Substitutions in a helical minibinder against a hemipteran DUF4219 protein

A protein surface that mixes exposed hydrophobic groups with charged ones poses a double problem: a binder must cover the nonpolar side chains while leaving each nearby charge either a partner or access to water. The target here, a DUF4219 domain-containing protein from Hemiptera, presented such a surface to a 63-residue minibinder with two helices. All the structures and binding effects described below were predicted by computation, and none was measured.

Target sequence: MEFTKGIKPLQGAKDWPFWKDRIMDVLELFNAVEIVEGTREKPVLSDNPTKTEQDDLIAYNKAASKAKIVISQCVSDDLHQRISGRLSAKEAWDILVAQFDNKAEDQLFRQCLDFFNMEWDESEDAPSVLTRVKTNTVNSLLD

Starting binder: SEERKKKERESLEEQLPIVQRQVRIKEHKQRTGKAADPEETAYYIAEGKKFIVKAKKKLKALQ

The predicted pose of the binder on its target:
């Protein structure tokens, strides 16, 4: 597939950020990003499907098939075994994300901001009402 | 106390590089159009920058 030429197969965590960025660009060309992220679901046809419903299903199936081929062709042989077979594009993508995508630093970043803002808000918002309820009230009684 | 100042300094020294890197990553995604939610990304960039300014000021005061 010409759109994957020059993409080195994913080997492990060290190449994940570069590989993901390149694969996501290809998936965007195939209108498949929402399919692998799970925000676009396979259309379900009604009993008397409209032309629009049928066209939507055809477009979905084309994008999903291209996504699976792109993902499967761009991983090492070891990883291919984990995602080969009857897995959907989303299922294959979720396996790779679970193994290699480090969301821990983003969560820690958000926690750092939350603690910093909470500490500031308590300083700003604590004239008389809150100081009597917190552990500082207990410490004040001991001292 | 000196023990409390030491813990606070060490905590900020650990947190500051994390926030700086995440701001840079988020700015890159915003600049390249790859942010999934540009408004949320802009919010976190702004809040991260506020943290960086205040953390650097506090680290200087804790020297």

In the starting model, binder residues I18, V19, Q22, K26 and Y44 surrounded target F109, while binder F51 lay against target L113 and F116. Salt bridges joined binder R21, K26 and E40 to target E105, D106 and R110, respectively. Each mutant was made from the best binder so far, called the parent sequence, and compared with it.

For the binder carrying H28T, the predicted association with the target was favored over that of the starting sequence. Neither the histidine nor the smaller threonine at this position in helix 1 made a lasting contact with the target, so local contacts did not explain the gain. The binder did settle into a different pose, and H28T was carried forward.

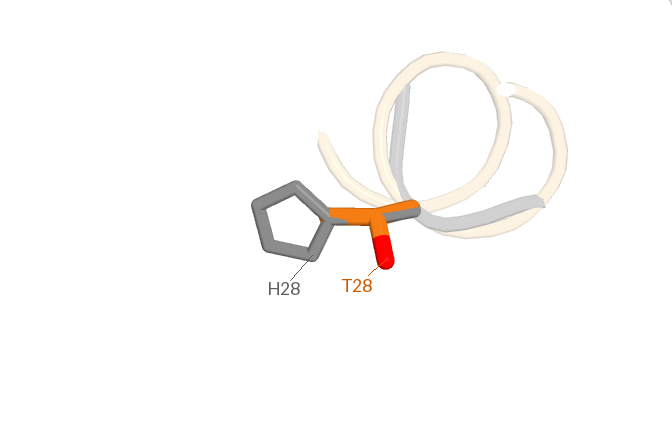
H28T, with the old binder laid onto the new pose and no target residue near enough to draw; in the close-ups, old side chains are gray, new ones orange and target residues blue. These views use one predicted model apiece and draw its polar contacts as dashes; only those that persist from model to model count as bonds in the text.

In the I18W and K50A mutant, modelled binding was far weaker than in the parent sequence. Binder I18 had rested against target L108 and F109, and K50, in helix 2, against target F116. The mutant could not be placed reliably on the target. An oversized indole or the loss of the lysine's long chain could have been responsible, and the pair was discarded.

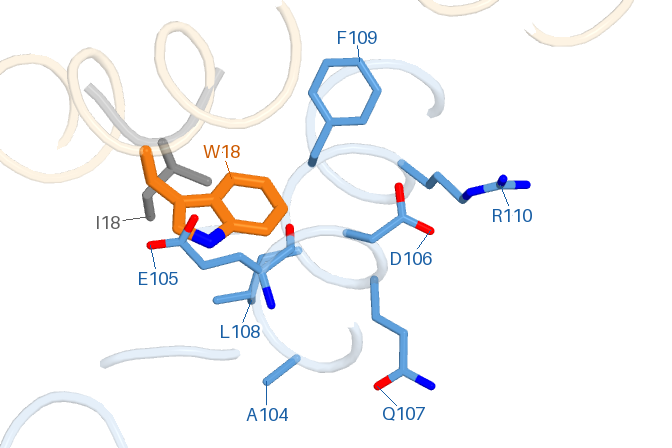
I18W laid onto the parent pose, near target E105, L108 and F109.

K26H, when placed in the parent sequence, shifted predicted binding unfavorably. This helix 1 lysine had formed a salt bridge with target D106 while lying along target F109; with histidine, no dependable pose emerged. Histidine is shorter and mostly uncharged at neutral pH, so it probably could not sustain the ion pair. The lysine was retained.

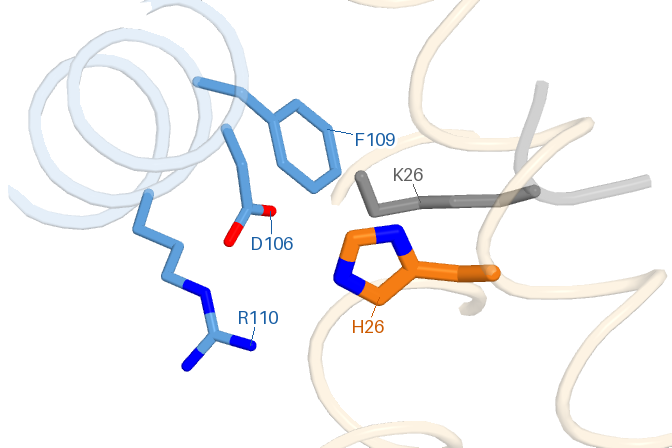
K26H beside target D106, F109 and R110.

For the mutant combining E14D and K54W, the computed result was a loss of binding relative to the parent sequence. Binder E14 in helix 1 had only grazed target K134, whereas K54 in helix 2 had lain against target F116 and W120. Tryptophan can pack well among aromatic rings, but the mutant had no well-defined pose to show whether it did. Neither substitution could be blamed alone, and neither was kept.

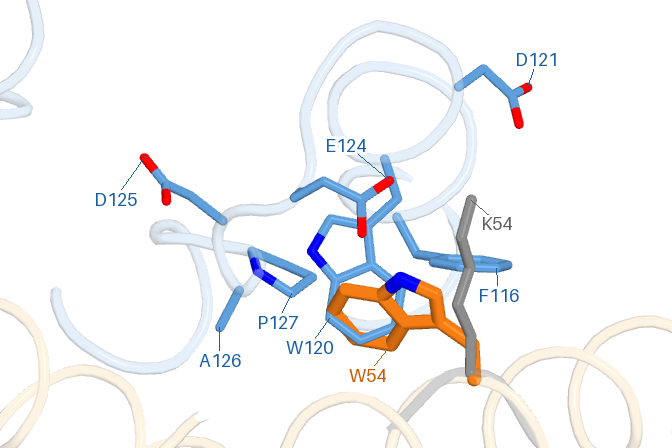
K54W laid onto the parent pose, near target F116, W120, D121 and E124.

As for Q22E, the binder was predicted to bind worse. Q22, in helix 1, had hydrogen-bonded to target N102 and E105 and touched target D106 and F109. Glutamate has nearly the same shape, but its side chain cannot donate a hydrogen bond and would bring a negative charge between two acids. This probably explained why the pose became uncertain, and glutamine stayed.

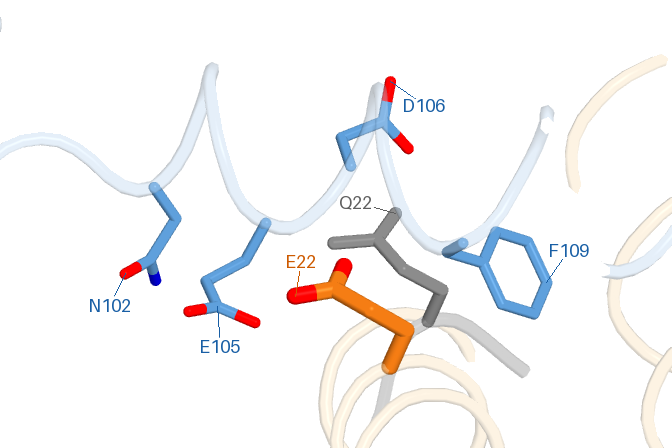
Q22E among target N102, E105, D106 and F109.

With S11A and K26Y together, the modelled association was disfavored relative to the parent sequence. Binder S11 in helix 1 had made only glancing contact with target T131, while K26 had paired with target D106. The mutant gave no trustworthy pose and was set aside. Tyrosine, like histidine before it, would be a poor replacement for a positive charge, although a contribution from S11A could not be excluded.

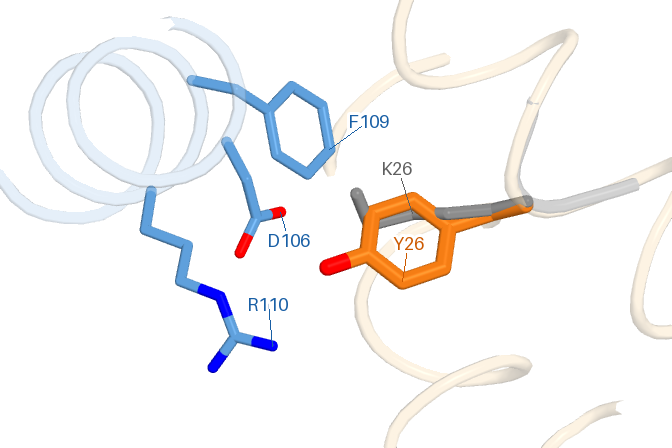
K26Y laid onto the parent pose, beside target D106, F109 and R110.

In the I18K mutant, binding was predicted to be much weaker than in the parent sequence. The branched hydrocarbon of isoleucine had fitted against target L108 and F109, and with lysine no reliable complex was found. Burying a charge against these nonpolar groups probably cost more than nearby target E105 could repay. Isoleucine was retained.

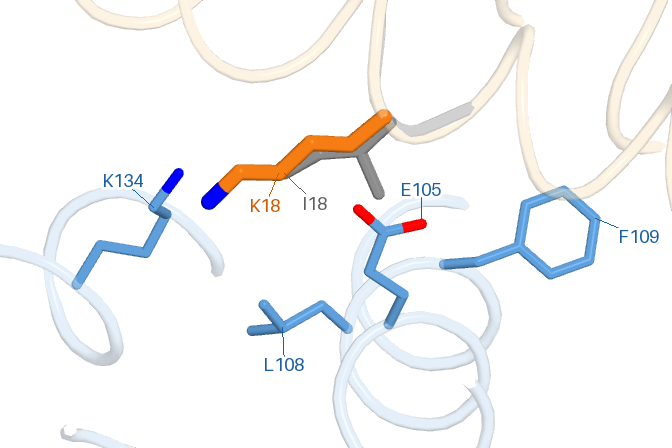
I18K laid onto the parent pose, with target E105, L108, F109 and K134.

Q15A and K54H, introduced together, moved computed binding in an unfavorable direction. Binder Q15 in helix 1 had reached target C112 and L130, and K54 had met target F116 and W120. Both replacements shortened the reach of a side chain and may have reduced packing, but the mutant's position was unresolved and their effects could not be separated. Both were dropped.

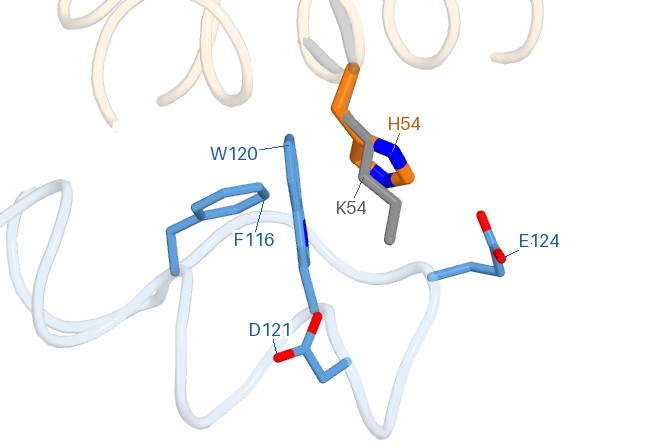
K54H laid onto the parent pose, near target F116, W120, D121 and E124.

For Q22R, the result was a large predicted loss of binding. A positive charge might seem suited to target E105 and D106, yet the mutant had no convincing pose and was rejected. Arginine was probably too long to reproduce the glutamine's hydrogen bonds to target N102 and E105. Since either charge fared worse here, the site appeared to prefer a neutral amide that fitted it.

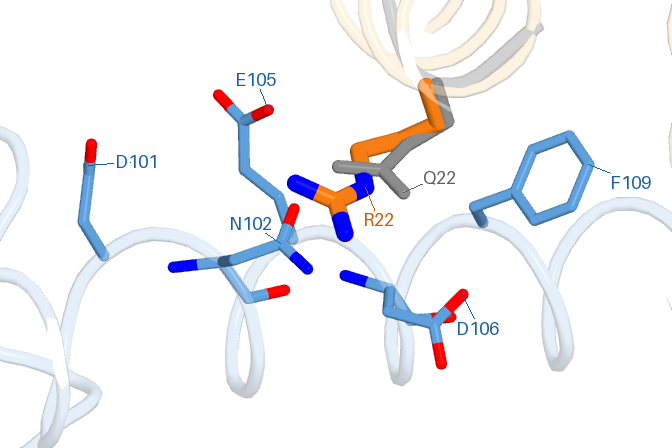
Q22R laid onto the parent pose, among target N102, E105, D106 and F109.

As for R21K with K54L, the binder ended up binding far worse in the prediction. R21 in helix 1 had lain against target E105 and formed a salt bridge with it. Lysine preserves the charge but lacks the flat guanidinium group that can engage both oxygens of a carboxylate. Leucine meanwhile put a branched, uncharged group where K54 had met target F116 and W120. With no settled pose, the cause remained open, and the parent sequence stood.

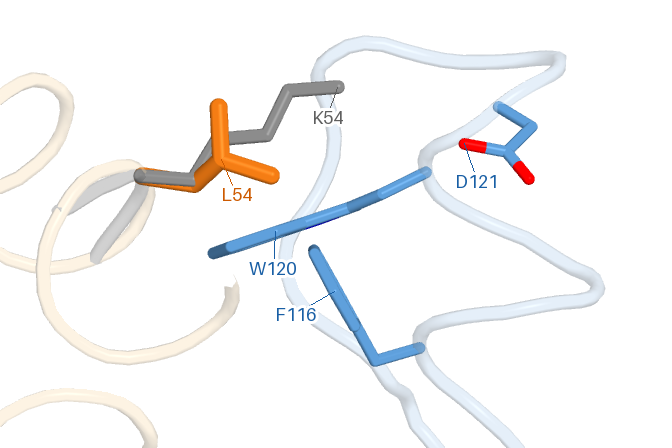
K54L laid onto the parent pose, near target F116, W120 and D121.

For the binder carrying E14W and Q22N, the computed association was less favorable than for the parent sequence. E14W placed a bulky ring where the binder had just brushed target K134. Q22N kept the amide but shortened it by a methylene group, perhaps leaving target N102 and E105 out of reach. No secure pose was available to distinguish these effects, and the mutant was not kept.

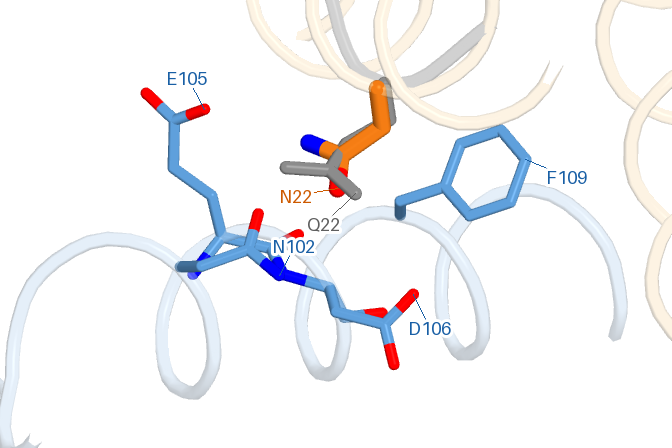
Q22N laid onto the parent pose, among target N102, E105, D106 and F109.

In the I25V and K58Y mutant, predicted binding was weaker than in the parent sequence. Binder I25 in helix 1 had scarcely reached target N102, and K58, late in helix 2, had leaned on target W120. Either trimming the isoleucine or exchanging a flexible chain for a rigid ring could have disturbed the fit. The mutant's placement was doubtful, and it was discarded.

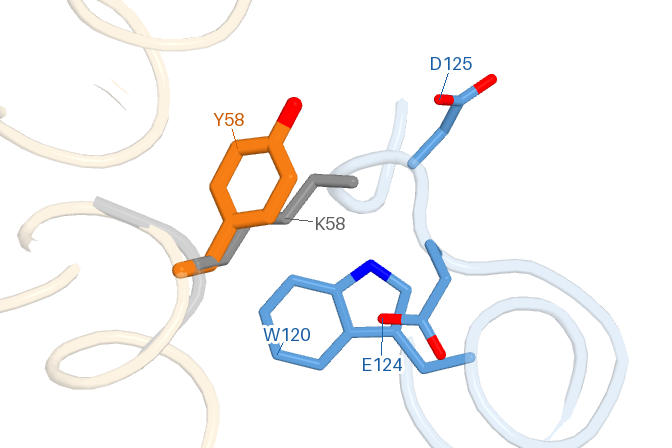
K58Y laid onto the parent pose, near target W120, E124 and D125.

E14R and V19A, when placed in the parent sequence, lowered the expected affinity. V19 in helix 1 had helped to cover target F109, which alanine would do less well, while E14R reversed a charge close to target K134. Lost packing and repulsion were both plausible, but no clear pose was obtained. Neither substitution was carried forward.

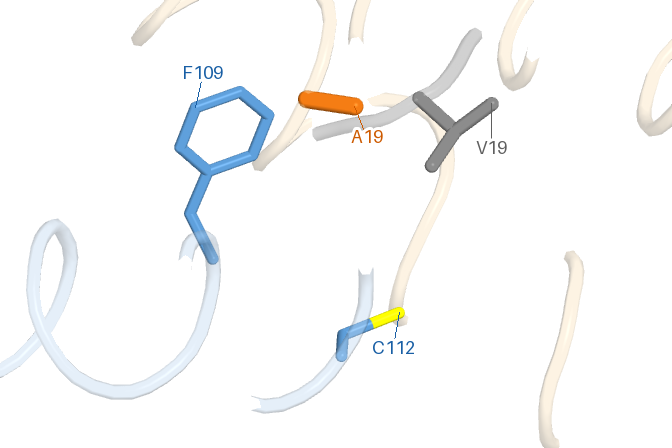
V19A beside target F109 and C112.

For the mutant combining K29L and K54S, the result was a large gain in predicted binding over the parent sequence. K29, toward the end of helix 1, had only skimmed target N102, whereas leucine settled against target I95 and A98, nonpolar partners well suited to it. Serine at binder position 54 still touched target F116 and W120, as lysine had.

The pose also shifted. Binder R24 now lay against target K90, and the previously introduced T28 met target E91 and hydrogen-bonded to target D94. The new contacts clustered around the leucine, although this mutant alone could not apportion the credit. It became the parent sequence.

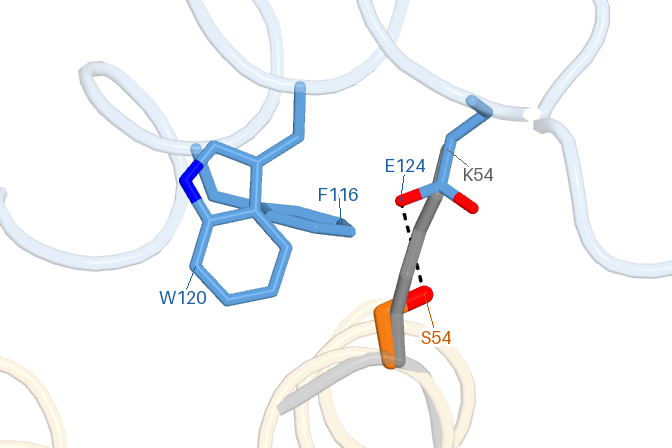
K54S, with the old binder laid onto the new pose, near target F116, W120 and E124.

With K7R and K34R, the modelled association was about on par with that of the new parent sequence. Binder position 7, early in helix 1, made no persistent contact with either side chain. In the binder's loop, K34 had touched target R82 and I95 and hydrogen-bonded to the R82 backbone. Arginine kept these contacts and added a hydrogen bond to the backbone of target S84, without evident benefit. Both lysines stayed.

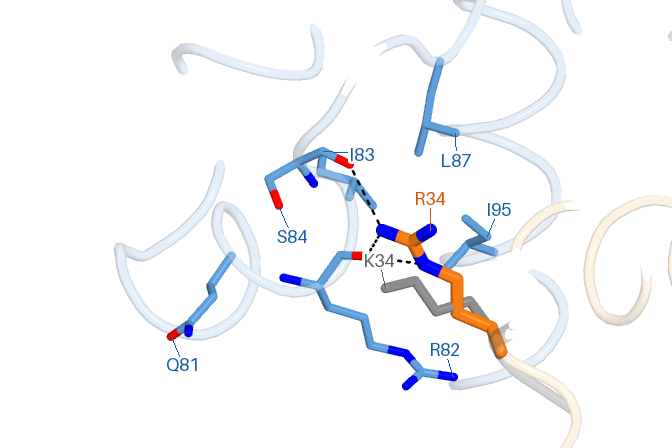
K34R near target R82, S84, L87 and I95.

In the V23F mutant, computed binding was far weaker than in the parent sequence. Valine and phenylalanine at this helix 1 position both made only marginal contact with target F109. Elsewhere, however, binder I18 lost its contact with that ring, and binder K26 came close to the like charge of target R110. New contacts from binder T32 to target E91 and from binder Y43 to target N117 evidently did not compensate. The larger side chain may have disturbed its neighbors, and valine was kept.

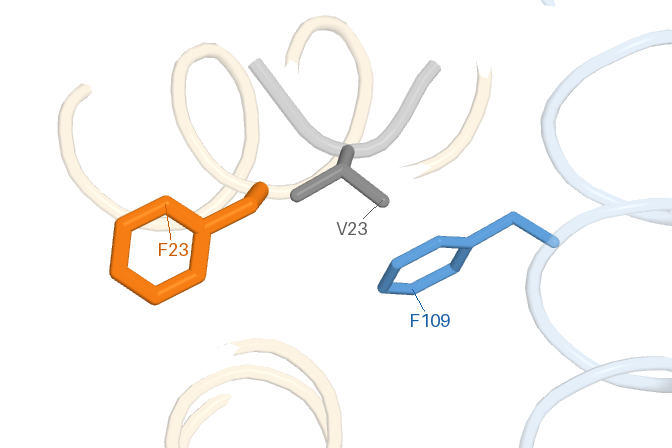
V23F beside target F109.

S54K, when placed in the parent sequence, left predicted binding about where it was. Serine had touched target F116 and W120, whereas the restored lysine touched only W120. Because this mutant retained L29 and performed similarly, the earlier large gain could be assigned mainly to K29L. The parent sequence kept its serine.

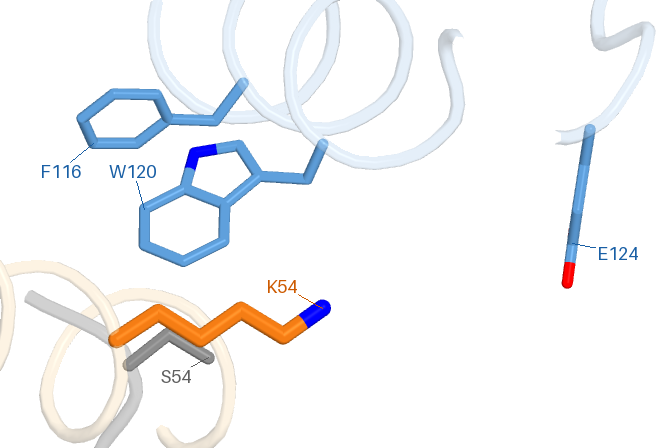
S54K near target F116, W120 and E124.

The best design therefore carried H28T, K29L and K54S. It was predicted to bind far better than the starting sequence, and its interface was modelled with confidence.

Final binder: SEERKKKERESLEEQLPIVQRQVRIKETLQRTGKAADPEETAYYIAEGKKFIVSAKKKLKALQ

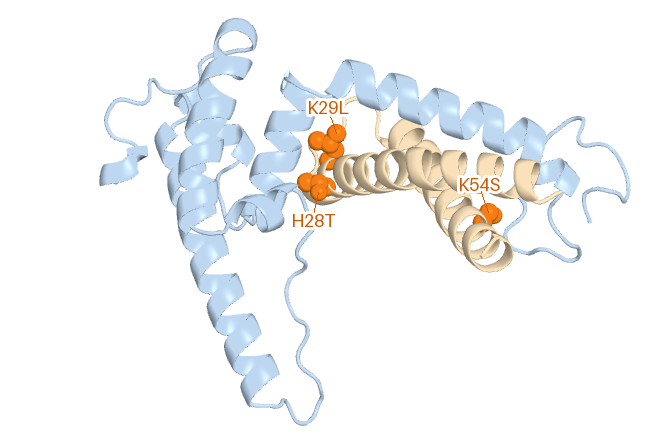
The whole final complex, with the target pale blue, the binder pale orange and the side chains changed by H28T, K29L and K54S shown as orange spheres.

Taken together, the predictions favored a binder that enclosed target F109 with closely fitting side chains. Binder I18 and V19 supplied aliphatic surface there, while binder Y44 and F51 extended the cover to target L113 and F116. The polar border was best served by glutamine at binder position 22 and a long, positive side chain at 26, facing target D106. Binder R21 and E40 provided further salt bridges, although neither was tested alone.

The clearest improvement came from leucine at binder position 29, against target I95 and A98, with threonine at 28 offering a hydroxyl to target D94. In that setting, binder position 54 accepted serine or lysine, and positions 7 and 34 tolerated arginine. The predictions argued against lysine at binder position 18, either charge at 22, a bulky ring at 23 and loss of the positive charge at 26.